# Fitting a nanobody to the helices and strands of YhjD

The site on the target, YhjD, posed a problem of mixed chemistry. Its helices and strands placed hydrophobic side chains among lysines, arginines and glutamines, so a binder had to cover oily surface without stranding polar groups. All structures and binding effects here are model predictions, not experimental findings.

Target sequence, possibly a single domain: MTRLSRIQLQMMEQAIFLPMVISILNRDLAHLKEHQPFKLNEPYIQLVTFTLKEAQKELYQLKQDLRKEKMKVQQIEHDEGFTTYLFVMDGYEEKHKYFNPRIRHRVEELLTYYFLHQEK

Starting nanobody: QVKLQQSGGGLVQPGGSLRLSCAASESVFDVNTVGWYRQAPGNQRELVATINSLDVTNYADSVKGRFTISRDNAKNTVYLQMNNLEPGDTAVYYCNLVENIPFLDPENYWGQGTQVTVSS

Backbone model:
Amino acid sequence: MTRLSRIQLQMMEQAIFLPMVISILNRDLAHLKEHQPFKLNEPYIQLVTFTLKEAQKELYQLKQDLRKEKMKVQQIEHDEGFTTYLFVMDGYEEKHKYFNPRIRHRVEELLTYYFLHQEK
Amino acid sequence: QVKLQQSGGGLVQPGGSLRLSCAASESVFDVNTVGWYRQAPGNQRELVATINSLDVTNYADSVKGRFTISRDNAKNTVYLQMNNLEPGDTAVYYCNLVENIPFLDPENYWGQGTQVTVSS
């Protein structure tokens, strides 16, 4: 059971997944530049580059919002099946345990969203 | 791949201060957990401090209140400010970058080590 509002929980979860998206995009961009696996590579490099910039901008804003709301999230345990995060908010702590394949799914959804909802 | 270059150690009197630096070859510190570890001769390497992608910090009990970890993402650099140094702080200090993606194999990168010597 959680004492977090729906919006607070969404912010905490975004704080978990968005850094992972950015880390994956950084690796994918390096791979595209080094190996150039497509017939026309520049459009894919541009897509990943712009997606990375948008995700980084959102992480910056999220960090500001978390600070204003006195919210922190921190990984405290990890094994082959599960990862546990400590959600801290203004005098409260809650442990949230995630099934690792679910984390993968959420990161894929978020990355897909950024690819499909590009501005400009 | 990612290379971590350390600097800033040396010899200091008890009660003195030093600042260690760890510079990365790539822009990786804003989305990954970065840490400082130390190893004295004949001992195991021990955790000193960490900072995650959301600026949540953790410290070993032996250094709380004396050491501060910080990050400058524009310079791709993480710092350890060490104040009120004691002879027990004498060790080789290592910076560490951990990729925090639970559904992938972990990636660990280590700096080359920096000697800190506190002598009476």

Numbering runs sequentially along each chain, without an antibody scheme. The binder's CDR2 lay across target Lys63 and the strand from Lys72 to Gln74, while CDR3 covered target Met20, Ile24 and Ile103. Each variant was built on and compared with the reference, the best design so far, initially the starting nanobody. Swaps were always in the binder.

## Histidine at 56, tyrosine at 103

With histidine in place of Val56 and tyrosine in place of Phe103, predicted engagement was impaired. His56 kept target Lys72 but lost Gln74, while Tyr103 left target Ile24 and Val107. Both swaps added polarity, and either could have been responsible.

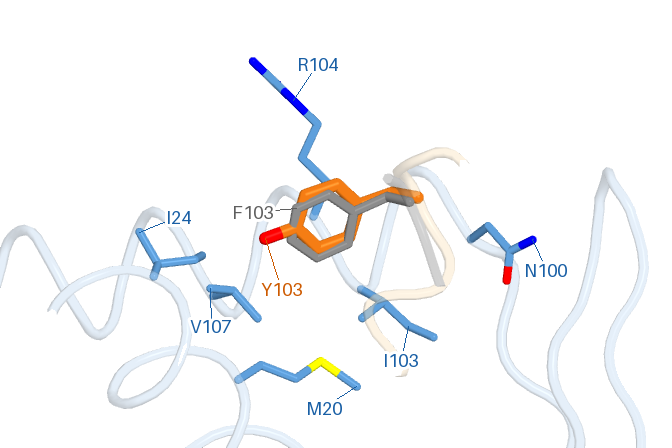
Tyrosine in place of Phe103 near target Ile24, Ile103 and Val107, with the old side chain gray, the new orange and target residues blue. Dashes in these pictures mark polar contacts in a single prediction; the description keeps to bonds found in a majority of the models.

## Glutamate at 103, proline at 104

When glutamate in place of Phe103 and proline in place of Leu104 were introduced, the modelled complex was about as tight. Glu103 gave up the ring's hydrophobic contacts, and position 104 remained peripheral. Binder Pro102 took over target Ile24, Arg104 and Val107, which may have compensated.

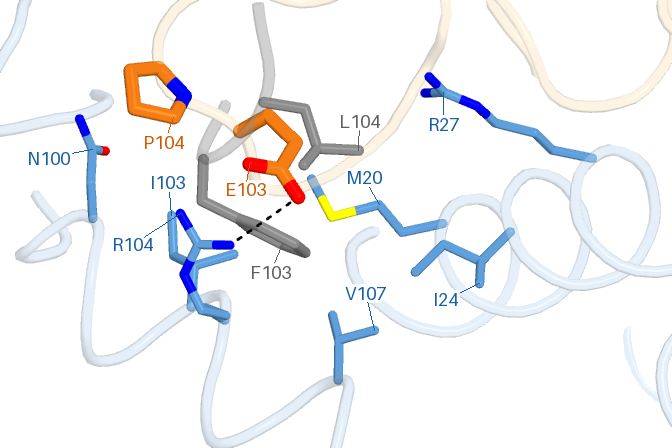
Glutamate in place of Phe103 and proline in place of Leu104, near target Ile24 and Arg104.

## Isoleucine at 32, glycine at 53, valine at 102

With isoleucine in place of Asn32, glycine in place of Ser53 and valine in place of Pro102, predicted binding fell sharply. No reliable pose emerged. Ser53 had touched target Pro19, and Pro102 had nestled against target Met20, Thr83 and Ile103. Losing serine's side chain or proline's rigidity could have loosened either loop.

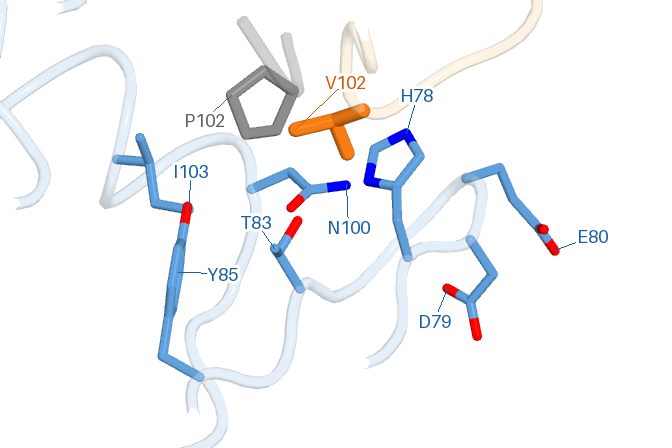
Valine in place of Pro102, overlaid on the reference pose near target Thr83, Tyr85 and Ile103.

## Asparagine at 101, tyrosine at 103

Asparagine in place of Ile101 with tyrosine in place of Phe103 was computed to be roughly affinity-neutral. Asn101 abandoned target Met20 and Ile24, and Tyr103 retained only target Arg104. Binder Pro102 again seemed to compensate, reaching Ile24 and hydrogen-bonding through its backbone to Arg104.

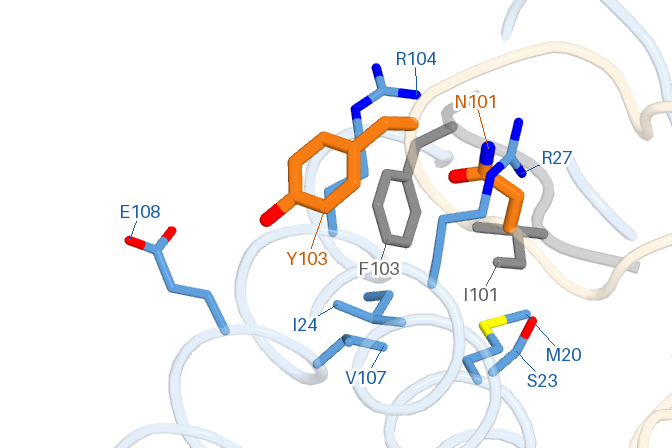
Asparagine in place of Ile101 and tyrosine in place of Phe103, near target Met20, Ile24 and Arg104.

## Lysine at 58, aspartate at 100

Lysine in place of Asn58 with aspartate in place of Asn100 seemed to do little to predicted binding. The asparagines' hydrogen bonds to target Gln74 and Gln75 disappeared, while binder Leu104 gained target Ile24. Such bonds may have been worth little, since water can replace them.

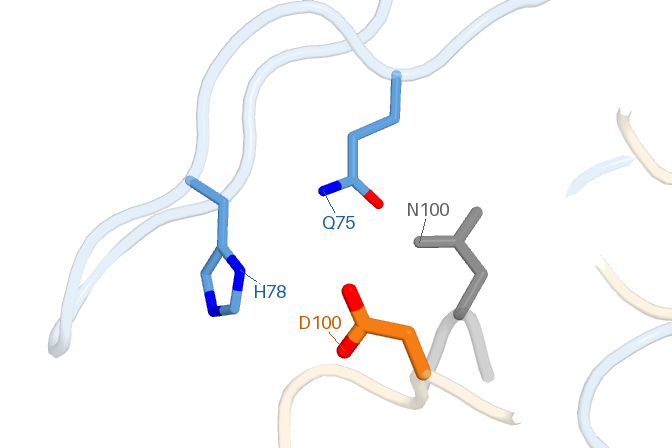
Aspartate in place of Asn100, beside target Gln75 and His78.

## Leucine at 52, glutamate at 55, tyrosine at 102

Once the binder took on leucine in place of Asn52, glutamate in place of Asp55 and tyrosine in place of Pro102, predicted engagement was severely impaired. The pose became uncertain. Leucine could not reproduce Asn52's hydrogen bond to the backbone of target Val73, glutamate lengthened the partner of target Arg67, and tyrosine was much bulkier than proline. Their effects could not be separated.

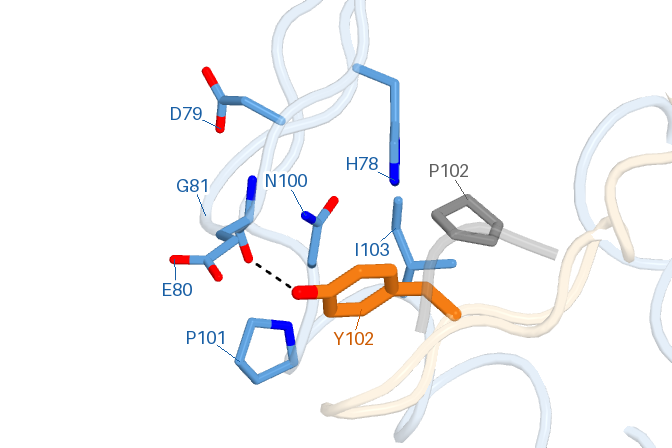
Tyrosine in place of Pro102, near target His78, Asn100 and Ile103.

## Tyrosine at 53, tryptophan at 54

With tyrosine in place of Ser53 and tryptophan in place of Leu54, the modelled complex was hardly different in strength. Tyr53 preserved serine's contacts with target Pro19 and Lys63. Trp54 kept leucine's partners, including target Leu66 and Val73, and added Leu59 and Leu62. There was evidently room for bulk, but no clear reward.

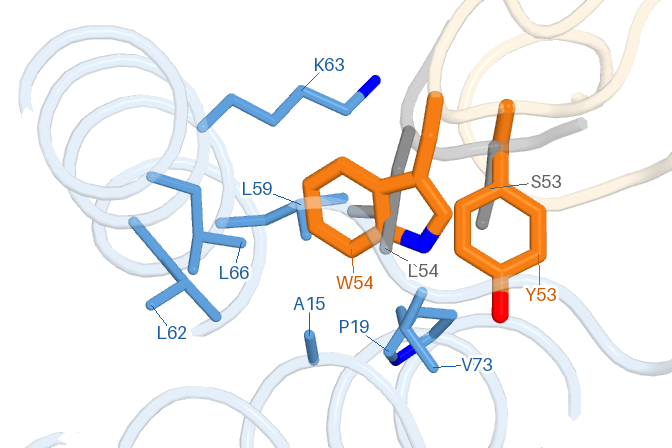
Tyrosine in place of Ser53 and tryptophan in place of Leu54, among target Pro19, Leu62, Lys63 and Leu66.

## Proline at 54, phenylalanine at 100

When proline in place of Leu54 and phenylalanine in place of Asn100 were applied, predicted binding stayed about flat. The pose shifted: Pro54 left leucine's hydrophobic niche, and binder Asn52 lost target Val73. Phe100 leaned against target Gln75 and His78, and CDR1 gained hydrogen bonds to target Gln56 and Lys63, perhaps balancing the losses.

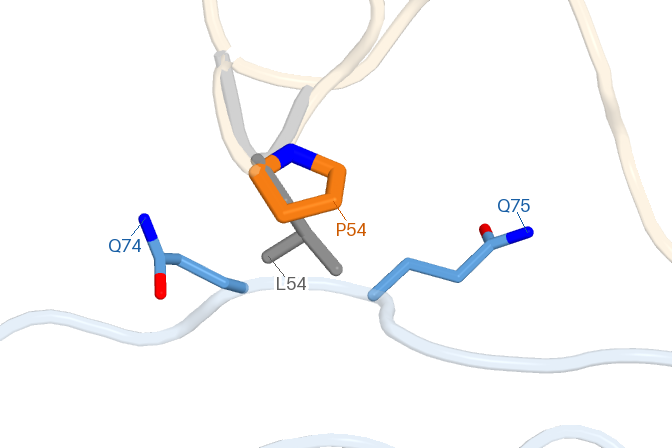
Proline in place of Leu54 near target Gln74 and Gln75, with the old binder overlaid on the new pose.

## Arginine at 52, asparagine at 55 and 104

Arginine in place of Asn52, with asparagine in place of both Asp55 and Leu104, was computed to be strongly affinity-reducing. No dependable pose was found. Leu104 had contributed little contact, whereas the other swaps replaced the short amide facing target Val73 and removed the charge paired with target Arg67. Added positive charge plausibly suited this basic surface poorly.

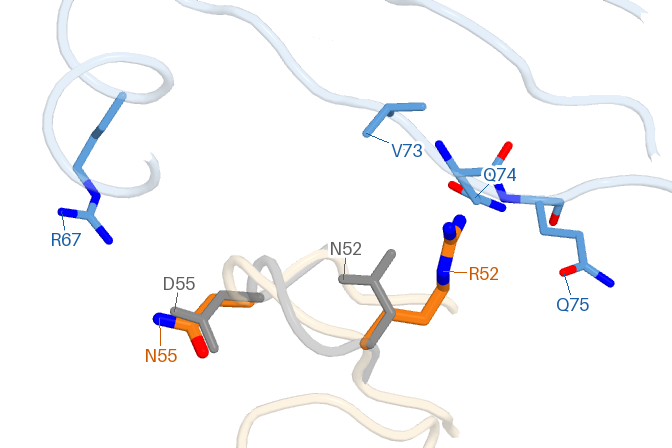
Arginine in place of Asn52 and asparagine in place of Asp55, overlaid on the reference pose near target Arg67 and Val73.

## Aspartate at 99, glutamate at 102

Aspartate in place of Glu99 with glutamate in place of Pro102 seemed to hurt predicted binding. The shorter Asp99 kept the salt bridge to target Arg27 but no longer lay against it. Glu102 lost target Met20, Thr83 and Ile103, a largely nonpolar patch probably ill-suited to a carboxylate.

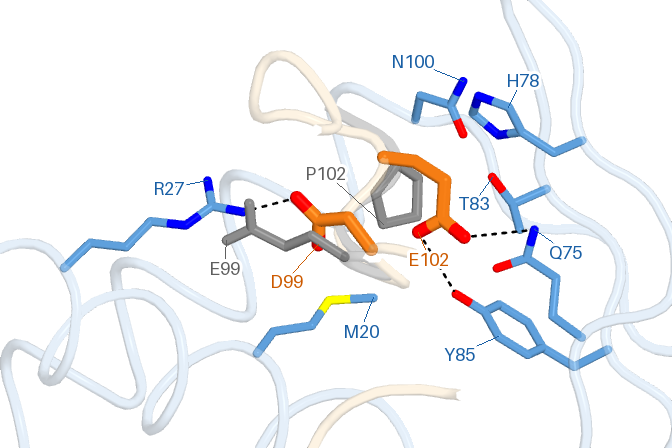
Aspartate in place of Glu99 and glutamate in place of Pro102, near target Met20, Arg27 and Thr83.

## Asparagine at 30 and 103, threonine at 52

With asparagine in place of Asp30, threonine in place of Asn52 and asparagine in place of Phe103, predicted engagement was greatly impaired. Asn30 gained hydrogen bonds to target Gln56 and Lys63, but Thr52 lost the target's Val73 backbone and Asn103 left the hydrophobic patch. Since losing Phe103 had been tolerated before, position 52 was the stronger suspect, though unproven.

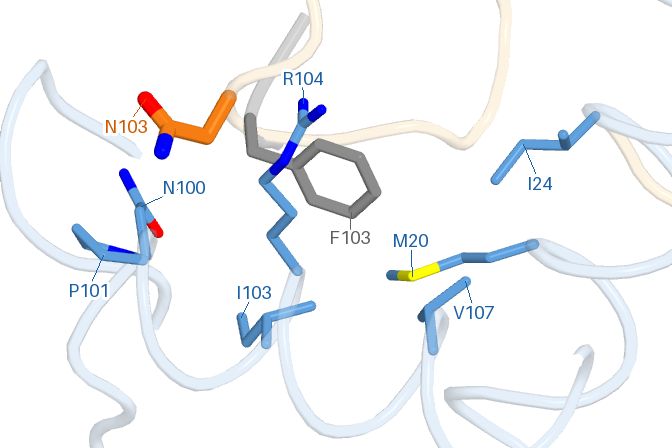
Asparagine in place of Phe103, near target Ile24, Asn100 and Val107.

## Glycine at 27, leucine at 58, tyrosine at 103

When glycine in place of Ser27, leucine in place of Asn58 and tyrosine in place of Phe103 were introduced, the modelled complex was weaker. Position 27 stayed marginal, Leu58 could not hydrogen-bond to target Gln74, and Tyr103 held no lasting contact. Binder Pro102 lost target Thr83 and gained nothing, so the ring's departure apparently went uncompensated.

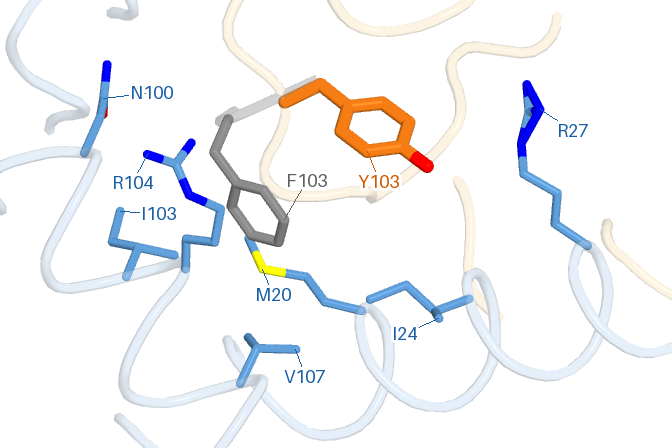
Tyrosine in place of Phe103, with target Ile24, Arg104 and Val107.

## Histidine at 53, phenylalanine at 56

With histidine in place of Ser53 and phenylalanine in place of Val56, predicted binding rose substantially. His53 kept serine's contacts, rested against target Lys63 and added a hydrogen bond to the backbone of target Ala15. Phe56 retained target Lys72 and Gln74 while reaching Leu86 and Val88, hydrophobic surface that valine and histidine had missed. Either swap or both could explain the gain, and this variant became the reference.

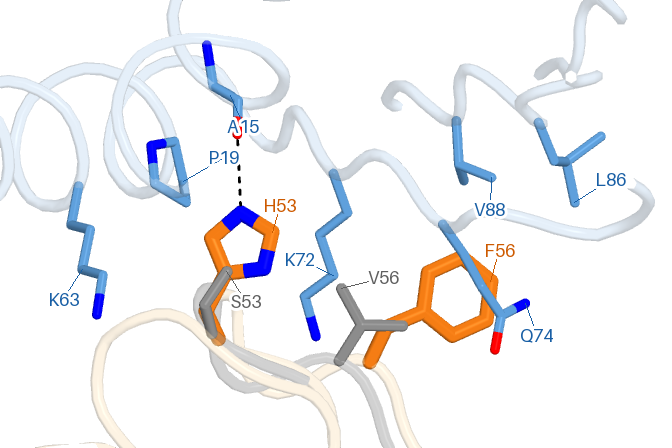
Histidine in place of Ser53 and phenylalanine in place of Val56, with target Ala15, Lys63, Leu86 and Val88.

## Glycine at 32, methionine at 54, arginine at 100

Glycine in place of Asn32, methionine in place of Leu54 and arginine in place of Asn100 together reduced computed affinity. Positions 32 and 100 had made only glancing contacts. Met54 kept target Lys63 but lost Leu66, Lys72 and Val73, and binder Asn52 and His53 lost their bonds to target Val73 and Ala15. Flexible methionine may have seated CDR2 less firmly.

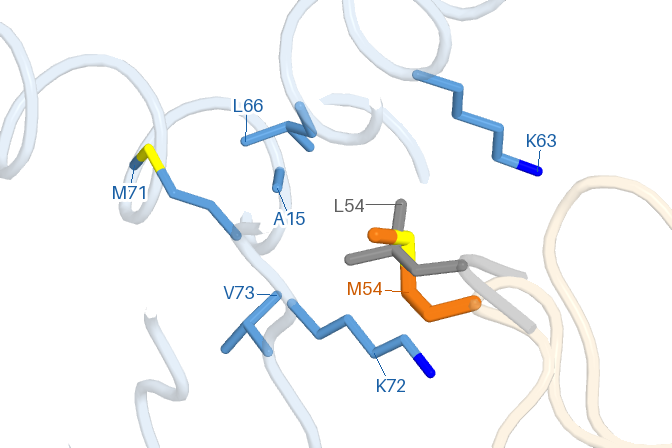
Methionine in place of Leu54, near target Lys63, Leu66 and Val73.

## Histidine at 27, leucine at 32, methionine at 54

Histidine in place of Ser27, leucine in place of Asn32 and methionine in place of Leu54 appeared to hurt predicted binding. His27 and Leu32 merely brushed the target, while Met54 retained only target Leu66. This again suggested a poor fit for methionine, although both variants carrying it had also replaced Asn32.

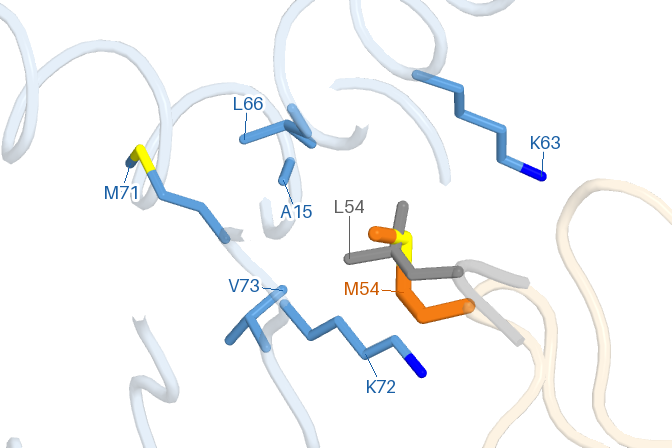
Methionine in place of Leu54, among target Leu66, Lys72 and Val73.

## Leucine at 29, tyrosine at 56, arginine at 107

When the binder took on leucine in place of Phe29, tyrosine in place of Phe56 and arginine in place of Glu107, predicted engagement was enhanced. Position 29 stayed off the interface, Tyr56 kept phenylalanine's partners, and binder Asn52 gained a hydrogen bond to target Gln74. However, Arg107 turned a salt bridge with target Arg27 into a like-charge contact, and binder Asp55 lost target Arg67. The contacts did not readily explain the gain, but all three swaps were kept.

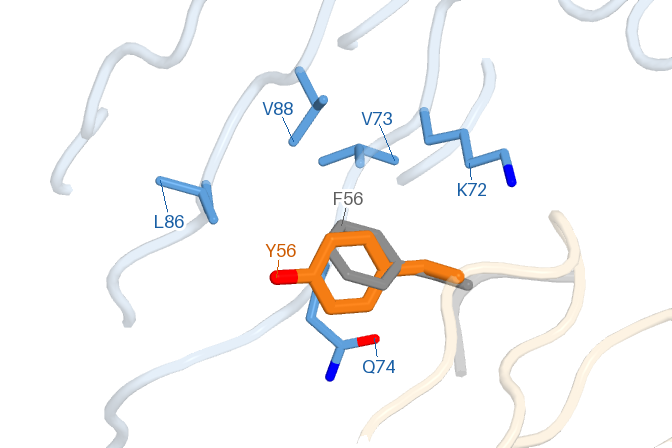
Tyrosine in place of Phe56, against target Lys72, Gln74, Leu86 and Val88.

## What the predictions favored

The best design carried Leu29, His53, Tyr56 and Arg107, and its predicted binding far exceeded the start's.

Final nanobody: QVKLQQSGGGLVQPGGSLRLSCAASESVLDVNTVGWYRQAPGNQRELVATINHLDYTNYADSVKGRFTISRDNAKNTVYLQMNNLEPGDTAVYYCNLVENIPFLDPRNYWGQGTQVTVSS

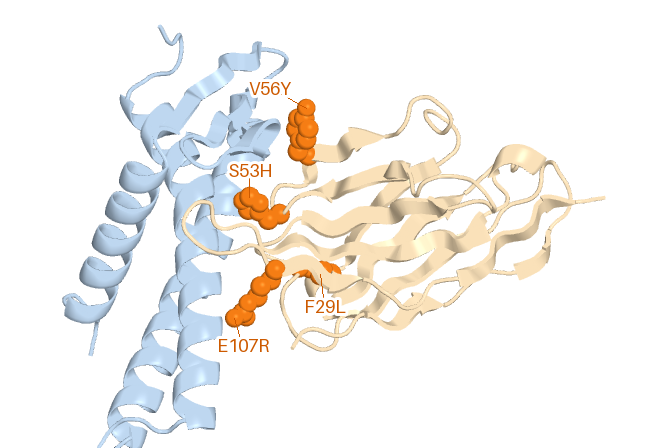
The final complex, with target pale blue, binder pale orange and side chains that differ from the start as orange spheres.

The predictions favored a closely fitted CDR2, though no swap was tested alone. Its pattern was asparagine at 52 for the target's Val73 backbone, histidine at 53 for target Ala15 and Lys63, leucine at 54 for target Leu66, and phenylalanine or tyrosine at 56 to reach target Leu86 and Val88.

In CDR3, they favored keeping Glu99 opposite target Arg27 and compact Pro102 against target Met20 and Ile103. Hydrophobic Ile101 and Phe103 covered target Ile24 and its surroundings, but seemed dispensable when Pro102 filled in. The binder's hydrogen bonds from positions 58 and 100 were negotiable. The swaps to avoid were methionine at 54 and any replacement of Asn52 or Pro102, which appeared only in variants with weaker predicted binding.